# Designing a minibinder against Stage V sporulation protein S

An exposed strand edge offers backbone hydrogen bonds, while the helices beside it mix nonpolar side chains with polar and positively charged ones. This site on bacterial Stage V sporulation protein S asks a 70-residue binder to satisfy all of these at once. Every structure and outcome here is computed, and none has been checked by experiment.

Target sequence: MEVLRVASSSNPKSVAGAIAAVLEQDKQVELLAVGAGAVNQAVKSIAVTRGYVAPKGIELLTMIAFAKIEIDGNEKTAIKFLVEAR

Starting binder: MTNEEFQAEMGRLLAAGDKIAAIRLLEARLASPEGDGIIVRWPAMPERYEDMTPEQRANYDAFIRELDAQ

Folding the sequences together gives this model.
């Protein structure tokens, strides 16, 4: 399964294009976001992706899970977005 | 807010095409422990601008403006 790391600096339209491309192949892709800015861009990216695939009759599900990670000795919460095309 | 209330409100906002409000609601949910394990359904429905009500068009235009401001 492909994992896309989303940063606060990521462009939502570009990330959405990558999501759509993976979904054509695997029907699932995971987004990983750390911090509120990255979460904002990830959610926007999924919302844009829905617009790209809606004309094809494709439904998107997003299943969300929290994960603890370590960055420079500090524990942080990452949010995983499992995006599935149905 | 319960998960049932969250899902109902998300459904209403997405049906109205109010992606800005839907994203803000989702972000607020994800800022709390209740965000862990939630499932969001994004409806598979064409969004033709010509078929939108004036309110839906305003919501769509606002979302596009926010994306373009990135």
């Amino acid at each position: 399964m492909e994992v896309l790391r989303v940063a606060s600096s990521s462009n939502p339209k570009s990330v959405a294009g990558a999501i759509a491309a993976v979904l054509e192949q695997d029907k699932q892709v995971e987004l990983l976001a750390v911090g509120a800015g990255a979460v904002n861009q990830a959610v926007k990216s999924i919302a844009v992706t829905r617009g790209y695939v809606a004309p094809k009759g494709i439904e998107l599900l997003t299943m969300i899970a929290f994960a603890k990670i370590e960055i420079d000795g500090n524990e942080k919460t990452a949010i995983k977005f499992l995006v599935e095309a149905r | 807010m319960t998960n049932e209330e969250f899902q109902a409100e998300m459904g209403r906002l997405l049906a109205a095409g109010d992606k800005i409000a839907a994203i803000r609601l989702l972000e607020a949910r994800l800022a709390s422990p209740e965000g862990d394990g939630i499932i969001v359904r994004w409806p598979a429905m064409p969004e033709r601008y010509e078929d939108m009500t004036p309110e839906q068009r305003a919501n769509y235009d606002a979302f596009i403006r926010e994306l373009d401001a990135q």

Each design is made from the template, the best binder so far, and compared with it. Residues belong to the binder unless marked as the target's.

## The helical face

K19, in helix 2, hydrogen-bonds to the backbone of target A47. What does K19->L do?

The modelled interface improves, and this design becomes the template. L19 rests against target A47, whose methyl group probably suits a nonpolar neighbor. Contacts with target R50 also rearrange: the L14 backbone gains a hydrogen bond, M45 trades its backbone bond for packing, and E47 loses its salt bridge.

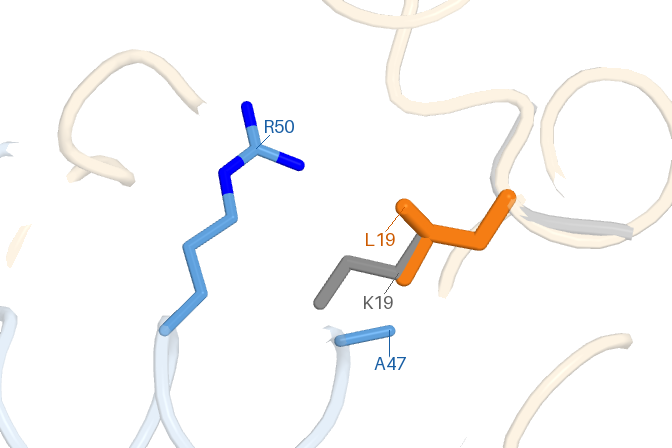
K19->L beside target A47 and R50, with the old side chain gray, the new one orange and target residues blue. Here and below, any dashes link polar atoms that lie close in one sampled model; the text counts only contacts that most of the models share.

L30, in helix 2, lies against target I64, I79 and F81, while E66, in helix 3, grazes target K44. How do L30->V and E66->D fare together?

The pair is predicted to be tolerated, with no clear gain, so the template stays. V30 reaches only target I64, and D66 forms a salt bridge with target K44. The effects may cancel, or both may be small.

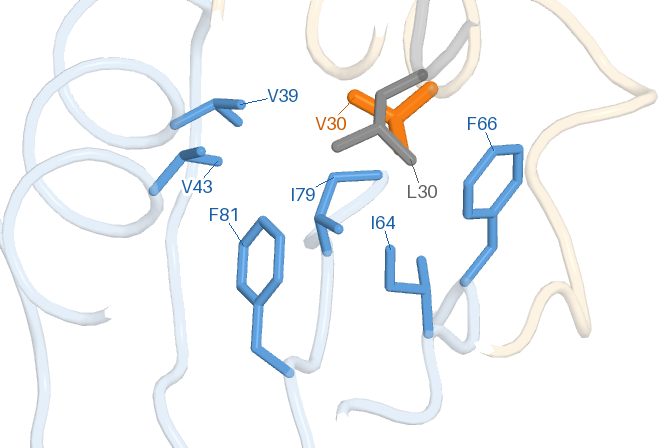
L30->V with target V39, V43, I64, F66, I79 and F81.

## The strand and the loop after it

The backbone of P43 hydrogen-bonds to target R50, and P46 brushes target A54. What follows from P43->A with P46->R?

They are predicted to be severely damaging, and the binder cannot be placed reliably. Losing the prolines may loosen the loop, or arginine may be repelled by target R50, but neither substitution is tested alone.

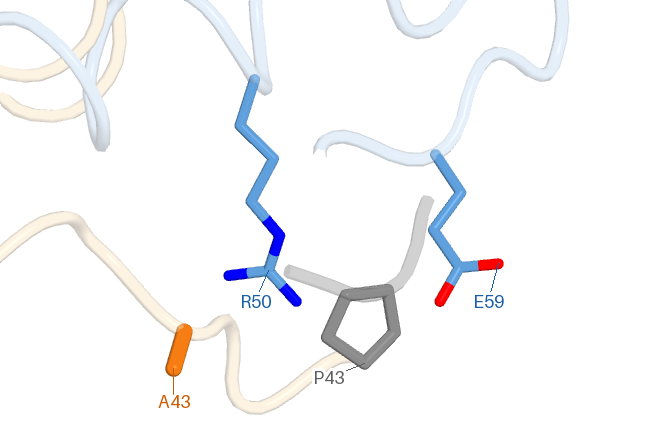
P43->A laid onto the template's pose, near target R50 and E59.

In the strand, I38 meets target I64 through both backbone hydrogen bonding and packing. In the loop, E47 touches target P55. What is the effect of I38->L with E47->S?

The combination is computed to be favorable, and both substitutions join the template. L38 and S47 keep the same partners, while L30 loses touch with target I79, so the contacts do not explain the gain.

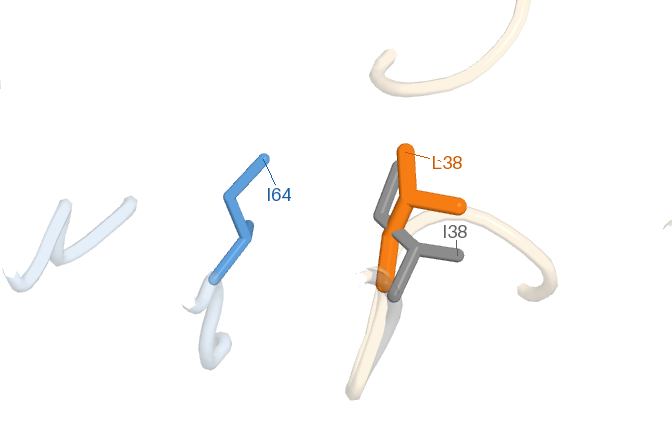
I38->L beside target I64.

I39 lies across target L61 and M63. W42 nestles among target I46, A47, R50 and L60, pairs with the backbone of that leucine, and hydrogen-bonds to target T62. What happens with I39->Y and W42->I?

The modelled interface deteriorates sharply, leaving no dependable bound arrangement. Removing the well-connected indole ring is a plausible cause, although the tyrosine could contribute.

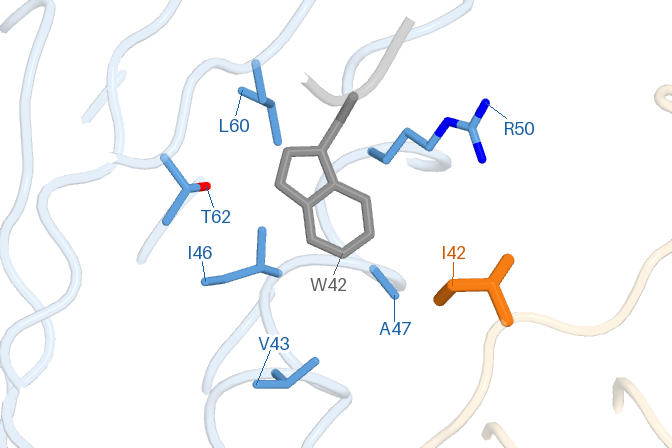
W42->I laid onto the template's pose, among target V43, I46, A47, R50, L60 and T62.

## Helices 1 and 2 and the approach to the strand

L14, in helix 1, has no consistent target contact, its backbone bond to target R50 appearing only in some models. Does L14->A matter?

It is predicted to impair binding. A14 has no consistent contact either, but L19 loses target A47, and W42 loses its packing with target L60 and its hydrogen bond to target T62. Some contacts form elsewhere, yet the losses suggest that leucine helps position interface residues.

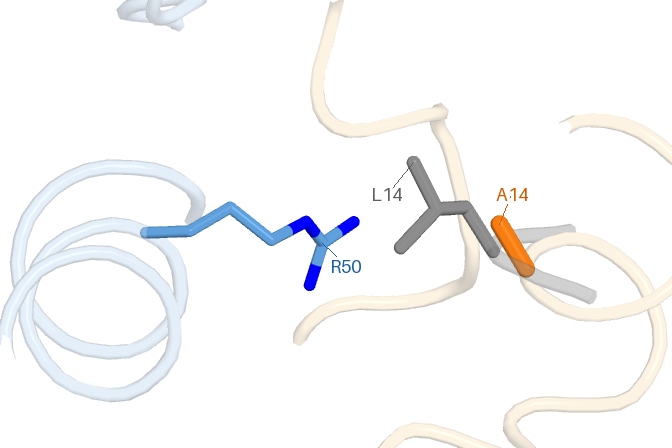
L14->A near target R50.

E27, in helix 2, leans on target N40 and hydrogen-bonds to it. How does E27->Y fare?

This substitution is computed to be strongly unfavorable. Y27 touches target A36, V39 and N40 and hydrogen-bonds to the backbone of target A36. The wider contact apparently cannot make up for the lost carboxylate and its bond to target N40.

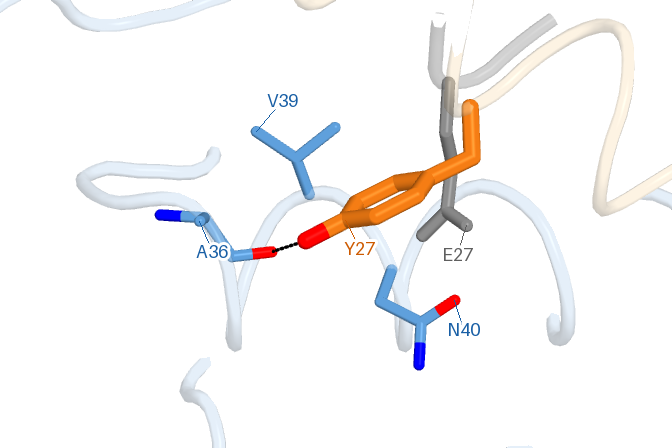
E27->Y with target A36, V39 and N40.

Loop residue D36 rests on target F66 and hydrogen-bonds to its backbone. What if D36->A accompanies E27->K, at the position facing target N40?

Together they are predicted to impair binding greatly, and no trustworthy complex emerges. Both remove acidic hydrogen-bonding groups, and lysine also reverses the charge, so either could be responsible.

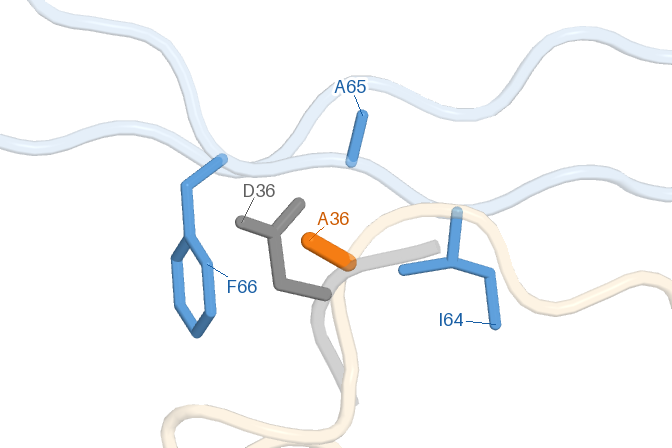
D36->A with target I64, A65 and F66.

What about E27->Q alone, which turns the acid touching target N40 into an amide?

The modelled interface deteriorates, though less than with tyrosine. Q27 keeps both kinds of contact with target N40 and adds hydrogen bonds to the backbone of target A36 and N40. The contacts do not explain the decline, but every replacement tried here removes a negative charge, which may be what matters.

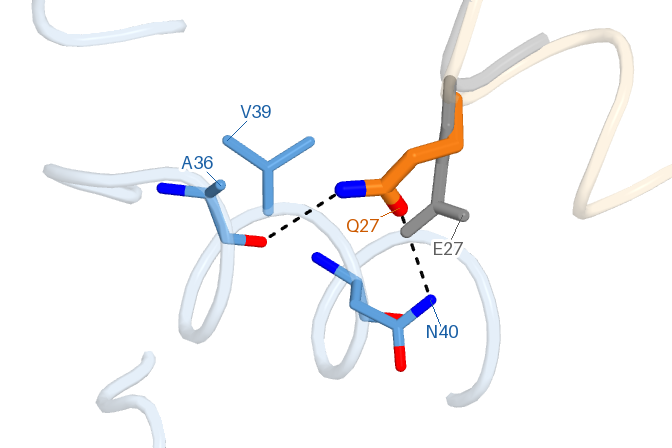
E27->Q with target A36, V39 and N40.

## The strand, its flanking loops and the tail

W42 spans target I46, A47, R50, L60 and T62. What does W42->I do with I39 left in place?

It is predicted to be highly damaging even alone, and the binder finds no convincing position. A short, branched side chain probably cannot bridge the target's helix and strand as tryptophan does, and it offers no hydrogen bond.

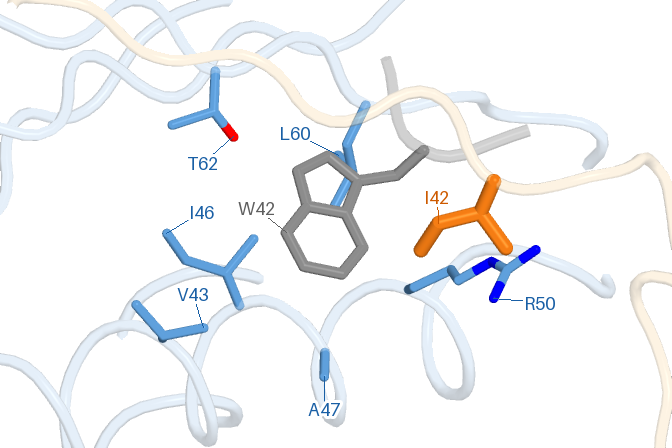
W42->I superimposed on the template's pose, with target V43, I46, A47, R50, L60 and T62.

D36 contacts target F66, while the terminal Q70 touches target P12 and hydrogen-bonds to target Q41 and K44. What comes of D36->G with Q70->D?

This design is computed to be very unfavorable, with a placement too uncertain to show new contacts. Glycine may slacken the loop, and aspartate may be too short to reach glutamine's partners. Both designs lacking D36 carry another substitution, so its role remains unproven.

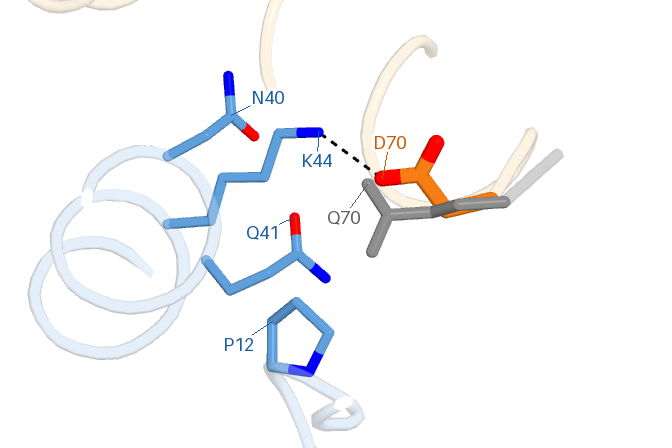
Q70->D with target P12, N40, Q41 and K44.

How does W42->M fare in the space that tryptophan occupies among target I46, A47, R50 and L60?

The modelled interface deteriorates drastically, with no reliable docking. Methionine is flexible and nonpolar, so hydrophobicity alone seems insufficient. Like isoleucine, it lacks the indole's broad face and hydrogen-bond donor.

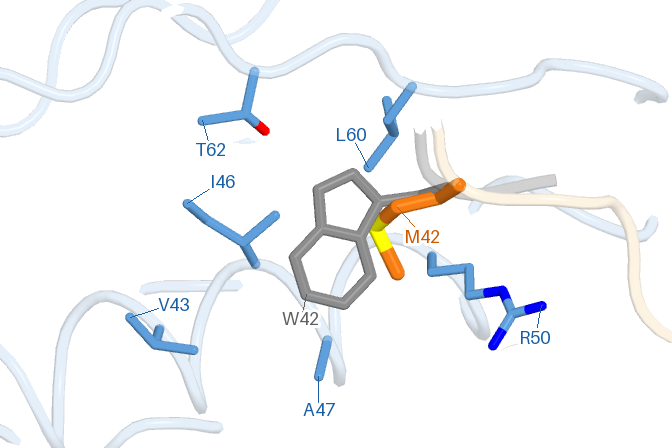
W42->M laid onto the template's pose, with target V43, I46, A47, R50, L60 and T62.

I39 sits mid-strand against target L61 and M63. What results from I39->P?

The substitution is predicted to impair binding severely. The binder shifts, P39 only skims target M63, I64 and A65, and helix 2 moves toward target V39, with L26 leaving target V43 and L30 leaving target I64. Proline's constrained backbone probably distorts the strand.

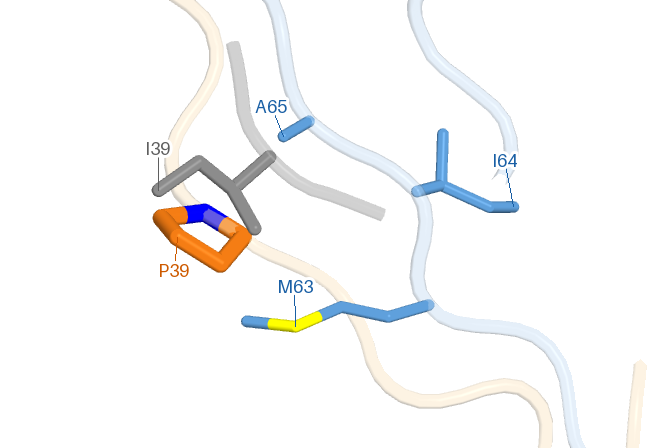
I39->P with the old binder laid onto the new pose, near target M63, I64 and A65.

M45, in the loop after the strand, lies against target R50. What results from M45->P?

It is predicted to be advantageous and enters the template. P45 keeps the contact with target R50 and adds one with target A54. Here the ring may steady the loop in a shape that fits the target's helix.

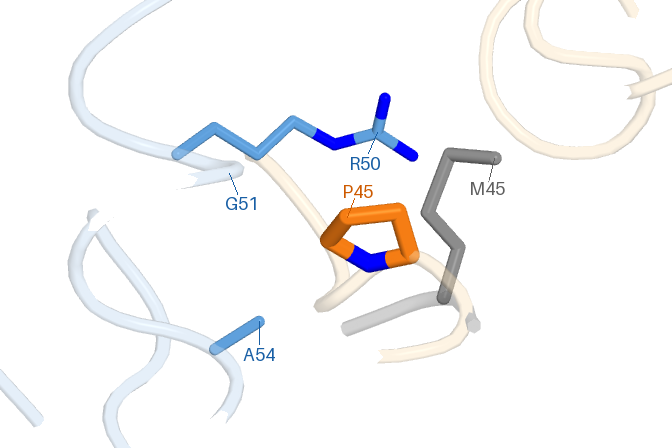
M45->P with target R50, G51 and A54.

G37 begins the strand, pairing with the backbone of target I64. What does G37->W bring?

The change is computed to be heavily unfavorable, and no credible bound pose remains. There may be no room for a large ring, or the backbone may need angles that glycine adopts most easily.

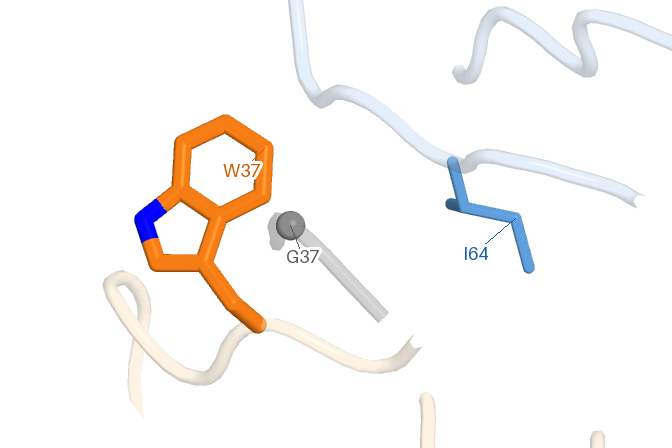
G37->W laid onto the template's pose, beside target I64.

## Helices 2 and 3

L30 now touches target I64 and F81, and E66 forms a salt bridge with target K44. What is the effect of L30->V with E66->G?

The modelled interface holds about level, and the template is retained. V30 touches target I64 and I79, G66 has no lasting contact, and I39 loses target M63. The salt bridge seems dispensable in this pairing, and valine appears adequate at position 30.

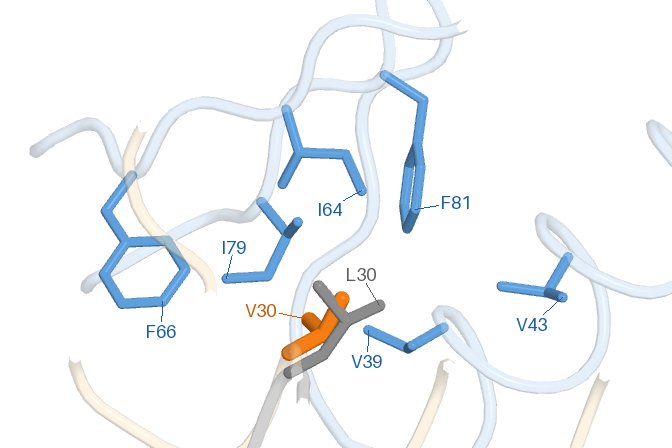
L30->V among target V39, V43, I64, F66, I79 and F81.

## What the target wants

The best design carries K19->L, I38->L, M45->P and E47->S. Its modelled interface improves greatly on the starting one and is predicted with confidence.

Final binder: MTNEEFQAEMGRLLAAGDLIAAIRLLEARLASPEGDGLIVRWPAPPSRYEDMTPEQRANYDAFIRELDAQ

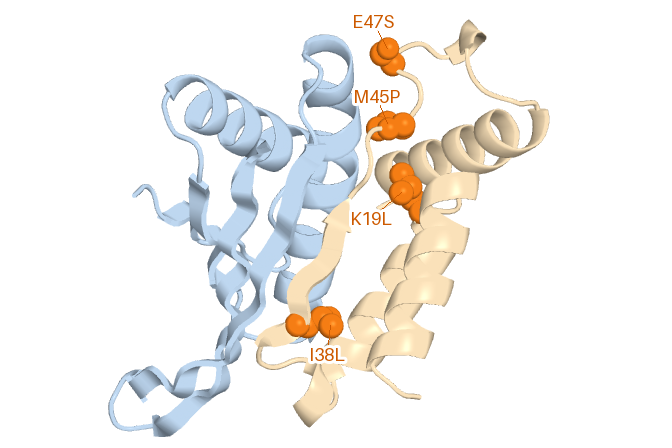
The final complex, with the target pale blue, the binder pale orange and the side chains that differ from the start as orange spheres.

The predictions favor a binder strand, positions 37 to 42, whose backbone pairs with target L60, T62 and I64. They prefer glycine at 37, aliphatic side chains at 38 and 39, and especially tryptophan at 42, bridging the target's helix and strand. A proline-rich loop then suits the surface around target R50 and A54. L38 and S47 are supported only as a pair.

On the helices, the predictions favor leucine at 19 against target A47, glutamate at 27 beside target N40, and leucine at 14 as a likely support. I23, L26 and L30 cover nonpolar surface around target V43 and I64, while positions 30 and 66 allow some variation.

They argue against proline in mid-strand, bulk at 37, a smaller side chain at 42 and loss of the acid at 27. Replacing D36, P43, P46 or Q70 also looks risky, although that evidence comes only from paired substitutions.